# Side-chain swaps in a minibinder against glutathione peroxidase

The target is a vertebrate glutathione peroxidase, from a family of enzymes that reduce peroxides.

Target sequence: MGWGCRWGRALLCGAAAVRGAARRMCAQADEWRSATSIYDFHARDIDGRDVSLEQGFVCIITNVASKCGKTAVNYTQLVDLHARYAEKGLRILAFPCNQFGKQEPGDDAQIKAFAEGYGVKFDMFSKIEVNGDGAHPLWKWLKEQPKGRGTLGNAIKWNFTKFLINREGQVVKRYSPMEDPYVIEKDLPAYL

Starting binder, 63 residues: DEFERQLQALREAGRRGDFARMEEIALEIIRRLVNDPSLSQAQSLAQYEEMMALYHRYKRENQ

Predicted starting complex, target first:
């Protein structure tokens, strides 16, 4: 798998009253509000491992689906961007999500095989939600960042919404589902 | 056609300041634009931009 998963496991050592899996990703409903960068989060990769990101990379974070009319163009262009920019410090973090038209119905193994068919070498994650109370904490945080807010309400609107993240783990731009990955390429030199 | 009907519904919701309804209509438009095989990328982007301009016009006028 591409550059490997950069999201490592973090252990929250709470006060004596804290027990069990009080992990940062799942510790409490609104701990994400205190995060200062994407580096405060972890996620499960598509193989089920808890991972963390190595700091210092420019990231594209996007929600993906295998049965969308935009699937082929997005996967093709993301694979190409990763191939050309990974050595210059680009990472791509793709989160499968079934919330838009049920266009990602497969399990993680099926999704991984689908992505491999496009030649994906970037980071694939376990399927998540991106909107609502059950949304992954990273996605709740992304939408609340000044440059991560939507221009048609804050909710993610469809498959292949993208966020560009600088090397300090801050959101610098949000791209709509209508903006193909090569639109992001025009912004990359400023952050690489 | 369907896009024009959706834009009319969007305008009506905008005149009422019903932005929750505008977002619901916008989601239906987006769903059609990303999945309609008869639309080129340029056509779908143009329709998306038209929808967004209308949304922001009413948001500015009502808020």
């Amino acid at each position: 798998m591409g550059w490997g998963c950069r999201w490592g496991r973090a252990l929250l050592c709470g006060a004596a009253a804290v027990r069990g899996a009080a992990r940062r990703m799942c510790a409490q409903a609104d701990e994400w509000r205190s995060a200062t960068s994407i580096y405060d989060f972890h996620a499960r990769d598509i193989d089920g491992r808890d991972v963390s990101l190595e700091q210092g990379f420019v990231c594209i974070i996007t929600n993906v689906a295998s049965k969308c009319g935009k699937t082929a163009v997005n996967y093709t262009q993301l694979v190409d961007l990763h191939a050309r920019y990974a050595e210059k410090g680009l990472r791509i973090l793709a989160f499968p999500c079934n919330q838009f038209g049920k266009q990602e119905p497969g399990d993680d193994a099926q999704i991984k095989a689908f992505a491999e068919g496009y030649g994906v070498k970037f980071d694939m994650f376990s399927k998540i939600e991106v909107n609502g109370d059950g949304a992954h904490p990273l996605w709740k945080w992304l939408k609340e960042q000044p440059k991560g807010r939507g221009t048609l309400g804050n909710a993610i609107k469809w498959n292949f919404t993208k966020f560009l993240i600088n090397r300090e783990g801050q959101v610098v731009k949000r791209y709509s589902p209508m903006e193909d990955p090569y639109v992001i390429e025009k912004d990359l030199p400023a952050y690489l | 056609d369907e896009f024009e009907r959706q834009l009319q519904a969007l305008r009506e919701a905008g005149r009422r300041g019903d932005f929750a309804r505008m977002e619901e209509i916008a989601l239906e438009i987006i769903r059609r634009l990303v999945n309609d095989p008869s639309l080129s990328q340029a056509q779908s982007l143009a329709q998306y931009e038209e929808m967004m301009a209308l949304y922001h016009r009413y948001k500015r006028e009502n808020q």

The site consists mostly of loops, where the target's hydrophobic Leu152, Trp158 and Met178 lie among charged residues such as Lys70, Lys157 and Asp180. The binder faces it with helices 2 and 3. Below, residues numbered 67 or higher are the target's, and the rest are the binder's.

All structures and binding outcomes here come from computational prediction rather than measurement. Each variant is compared with the parent, the best design up to that point.

## Helix 2 and the Leu152 patch

The first variant has leucine in place of Ile30, a helix 2 residue resting on Lys157 and Trp158. It ranks about level with the parent, which is retained. Leu30 keeps Lys157 and trades Trp158 for Met178, while Gln41 gains a hydrogen bond to Lys70. Either aliphatic shape seems acceptable.

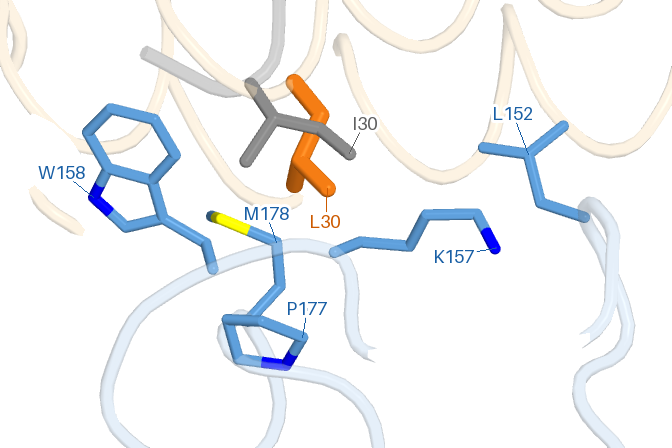
Leucine (orange) in place of Ile30 (gray), with target residues including Lys157, Trp158 and Met178 in blue. Throughout, dashed lines are the polar contacts of just the one model drawn; only those that persist from model to model count as bonds in the text.

Next come aspartate in place of Leu27, which lies against Lys157, and methionine in place of Tyr55, which meets Leu152 from helix 3. Predicted affinity falls. The binder has no reliable placement, so contacts cannot explain the result, though aspartate may cover the lysine's hydrocarbon stem poorly.

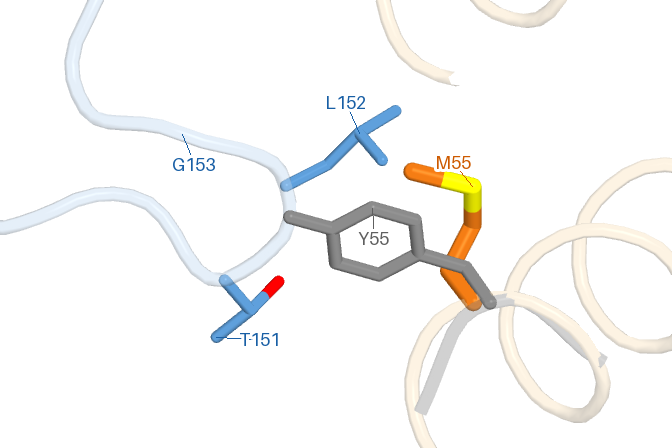
Methionine in place of Tyr55, overlaid on the parent's pose near target Thr151, Leu152 and Gly153.

Methionine in place of Tyr55 appears again, now with tryptophan in place of Arg31, a neighbor of Trp158. This variant ranks lower, and its docking is uncertain. The shared swap hints that Leu152 prefers a ring at position 55, but neither variant isolates it.

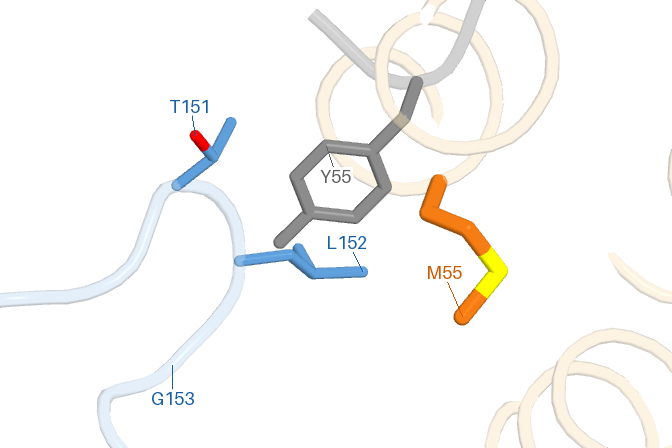
Methionine in place of Tyr55, beside target Thr151, Leu152 and Gly153.

## Around Lys70 and Asp180

Proline in place of Ala26, which touches Leu152, is paired with glutamate in place of Gln41, which grazes Lys70 and Asp180 from helix 3. The pair comes out behind in the prediction, with no dependable binding geometry. Proline may disrupt helix 2, or glutamate may repel Asp180.

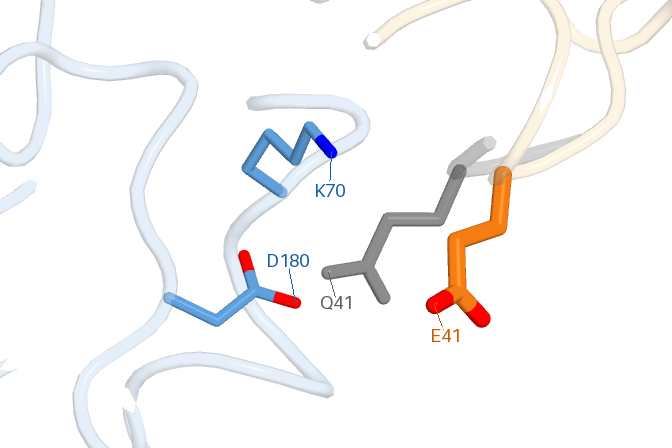
Glutamate in place of Gln41, overlaid on the parent's pose near target Lys70 and Asp180.

Another variant puts serine in place of Gln41 and leucine in place of Met52, a helix 3 contact for Thr151 and Leu152. Predicted affinity rises sharply, and this becomes the parent. Ser41 hydrogen-bonds to Asp180, Leu52 touches only Leu152, and Glu23 loses its Leu152 contact. The new bond, leucine's more compact shape, or both could be responsible.

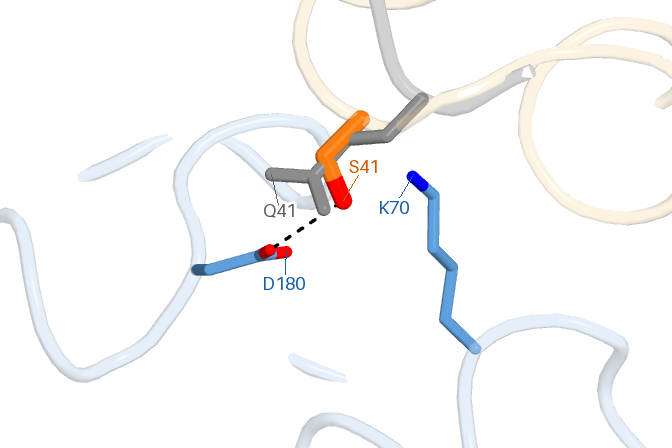
Serine in place of Gln41, with target Lys70 and Asp180.

In this parent, Leu33 leans on Met178 and Ser44 hydrogen-bonds to Lys70. With valine in place of Leu33 and tryptophan in place of Ser44, the design ranks far lower. No trustworthy complex emerges. Valine may fall short of Met178, and the indole may crowd Lys70.

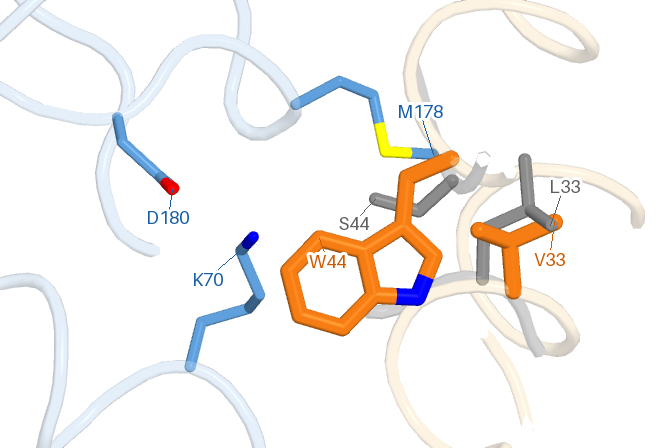
Tryptophan in place of Ser44 and valine in place of Leu33, near target Lys70, Met178 and Asp180.

Tyrosine in place of Ser44 is then combined with tyrosine in place of Asn35, which hydrogen-bonds to Gln103 and the Gly69 backbone. The variant scores far below the parent and cannot be placed with confidence. Large rings plausibly fit badly where small polar groups make close bonds.

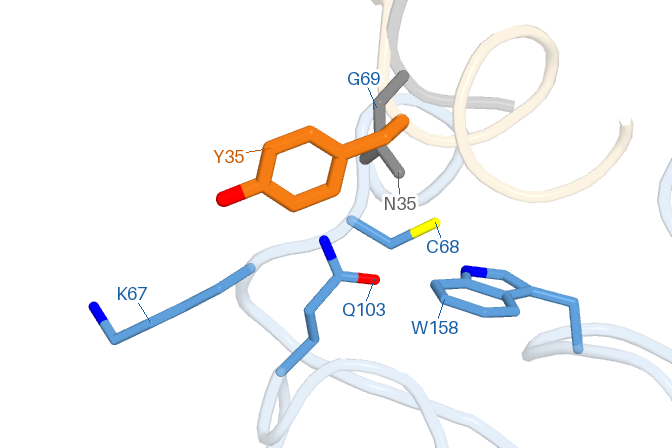
Tyrosine in place of Asn35, overlaid on the parent's pose near target Gly69, Gln103 and Trp158.

Arginine in place of Ser41 changes only the partner of Asp180. The swap is expected to reduce affinity greatly. Arg41 forms a salt bridge with Asp180 and Leu27 reaches Trp158, but Ile30 and Val34 leave Met178, and Val34 loses its backbone bond to Lys70. The longer side chain appears to shift helix 2, at a cost the charge pair cannot repay.

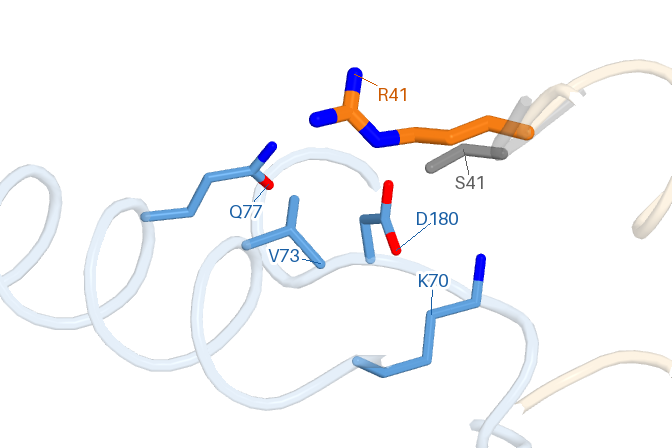
Arginine in place of Ser41, with target Lys70, Val73, Gln77 and Asp180.

## Along Trp158 and Lys157

Alanine in place of Val34 shortens a helix 2 residue that touches Cys68, Lys70, Trp158 and Met178 and shares a backbone hydrogen bond with Lys70. The variant comes out ahead in the prediction and is the new parent. Ala34 retains just that bond and the Trp158 contact, and Ile30 leaves Met178. Despite the reduced packing, a methyl group may seat more easily against the loop, and alanine generally favors helices.

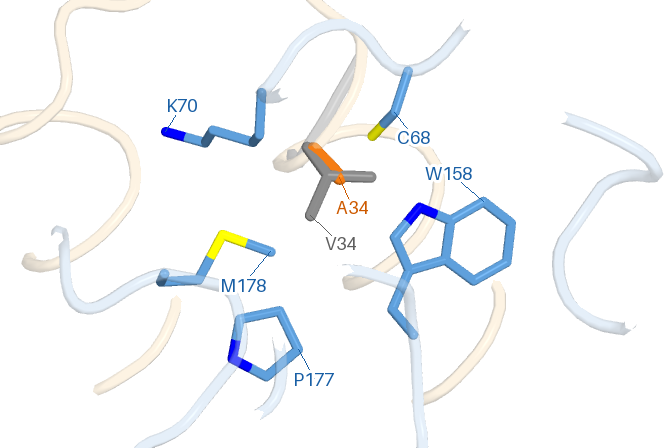
Alanine in place of Val34, among target Cys68, Lys70, Trp158 and Met178.

On helix 3, leucine in place of Ser44 and tryptophan in place of Tyr55 alter the partners of Lys70 and Leu152, respectively. Predicted affinity falls steeply. Both new residues touch those same partners, but the serine's hydrogen bond disappears, as do the bonds from Ala34 to Lys70 and from His56 to the Thr151 backbone. Added bulk probably pushes these polar pairs apart.

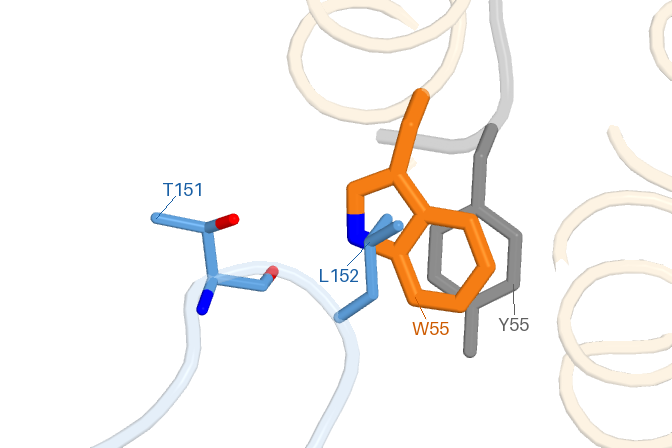
Tryptophan in place of Tyr55, beside target Thr151 and Leu152.

On helix 2, Glu23 now forms a salt bridge with Lys157, and Arg31 lies against Trp158. With tyrosine in place of Glu23 and alanine in place of Arg31, the variant ranks higher, and both swaps carry forward. Tyr23 covers Leu152 and Lys157, while Ala31 still reaches Trp158. The ring's packing may outweigh the salt bridge, or removing a positive charge near this lysine-rich surface may help.

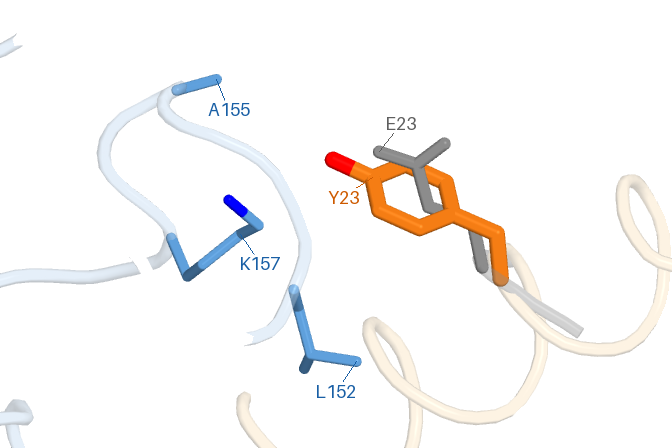
Tyrosine in place of Glu23, with target Leu152, Ala155 and Lys157.

Ala34 in the new parent touches Trp158 and makes backbone bonds with Gly69 and Lys70. Aspartate in place of Ala34 scores far below it. Asp34 hydrogen-bonds to both of those backbones, Gln103 and Trp158, while Asn35 loses its bond to Gly69. Stripping water from a carboxylate in this tight spot likely costs more than the extra bonds return.

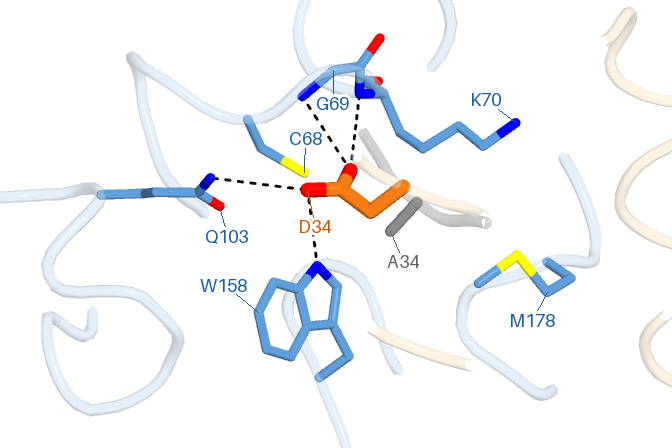
Aspartate in place of Ala34, among target Gly69, Lys70, Gln103 and Trp158.

## From Thr151 to Met178

Phenylalanine in place of Leu33 and glutamine in place of Leu52 change the residues resting on Met178 and Leu152. The pair is expected to reduce affinity substantially. Both contacts persist, Gln52 bonds to Thr151, and Asp36, Pro37 and Leu39 meet Gly69 or Lys70. However, Tyr23 leaves Leu152, Ile30 leaves Trp158, and Ala34 loses its Gly69 bond, suggesting that the binder tilts into a poorer fit.

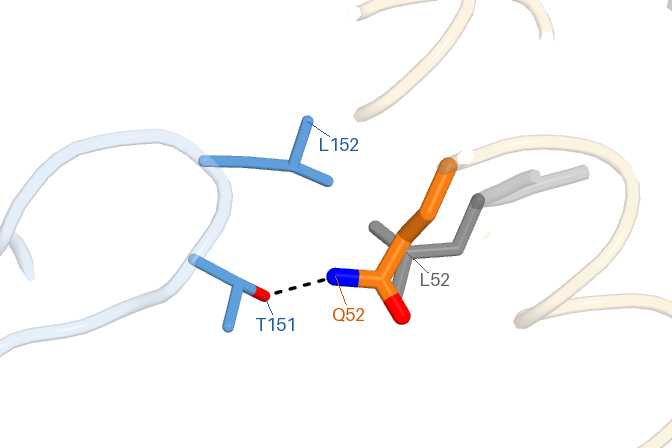
Glutamine in place of Leu52, beside target Thr151 and Leu152.

Tyr48 spans Ser176 and Met178, and His56 bonds to the Thr151 backbone. With valine in place of Tyr48 and threonine in place of His56, the variant ranks much lower. Val48 reaches only Met178, and Thr56 has no lasting contact. Residues 35 to 37 gain contacts, but Tyr23, Ile30 and Leu33 lose Lys157, Trp158 and Met178, respectively. The shorter side chains may leave helix 3 poorly supported.

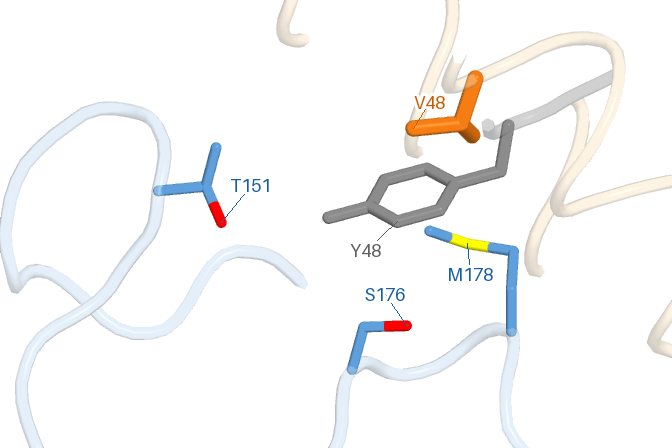
Valine in place of Tyr48, with target Thr151, Ser176 and Met178.

Tryptophan in place of Ser41, the Asp180 partner, comes with isoleucine in place of Leu45, which touches Met178. This variant lands far behind in the prediction. Trp41 spreads over Lys70, Val73 and Met178 through Asp180, and Ile45 keeps Met178. Despite further new contacts, the Asp180 hydrogen bond, Ala34's backbone bonds and Ile30's hold on Trp158 are gone. As with arginine, bulk at position 41 may displace helix 2.

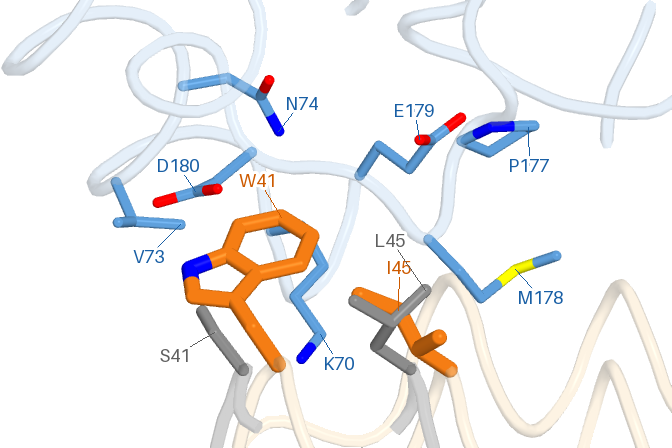
Tryptophan in place of Ser41 and isoleucine in place of Leu45, near target Lys70, Val73, Met178 and Asp180.

Glycine in place of Ala34 and glutamate in place of His56 alter the residues bonded to the target backbone at Gly69 and Lys70, and at Thr151. Predicted affinity falls. Gly34 keeps only the Lys70 bond, and Glu56 merely brushes Thr151. The missing methyl against Trp158 could matter, as could glutamate's inability to donate a hydrogen bond.

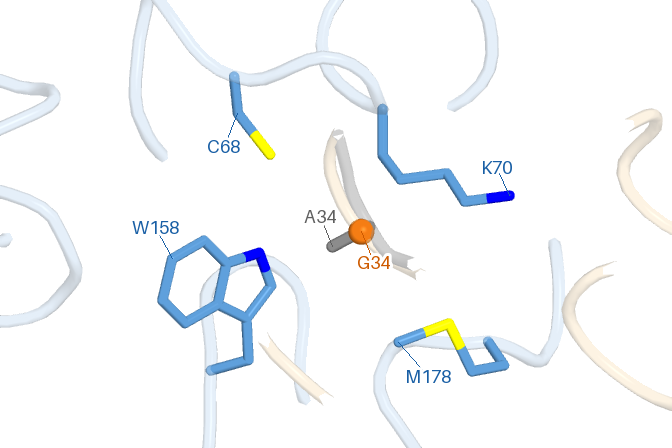
Glycine in place of Ala34, among target Cys68, Lys70, Trp158 and Met178.

## The whole interface

The best design has tyrosine in place of Glu23, alanine in place of both Arg31 and Val34, serine in place of Gln41 and leucine in place of Met52. It ranks far above the start, with a confidently predicted interface.

Final sequence: DEFERQLQALREAGRRGDFARMYEIALEIIARLANDPSLSSAQSLAQYEEMLALYHRYKRENQ

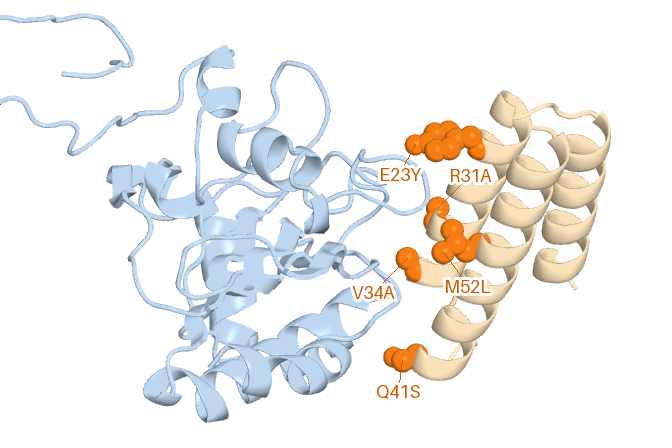
The final complex, with the target pale blue, the binder pale orange and side chains that differ from the start as orange spheres.

The predictions favor nonpolar and aromatic cover for the target's exposed hydrophobic surface: Tyr23, Leu52 and Tyr55 around Leu152; Leu27, Ile30 and Ala31 along Lys157 and Trp158; and Leu33, Leu45 and Tyr48 on Met178. Position 30 also accepts leucine. Around this cover, they favor keeping the hydrogen bonds from Asn35 to Gly69 and Gln103, Ser41 to Asp180, Ser44 to Lys70, and His56 to Thr151.

Single swaps give the firmest guidance, preferring alanine to valine or aspartate at position 34, and serine to arginine at 41. Paired swaps argue more tentatively against bulk at 35 and 44, shortening at 48 and 56, polar replacements at 27 and 52, and proline within helix 2. Overall, the predictions favor small side chains near the target's Gly69, Lys70 and Asp180, where contacts gained by larger groups tend to come at the expense of existing hydrogen bonds.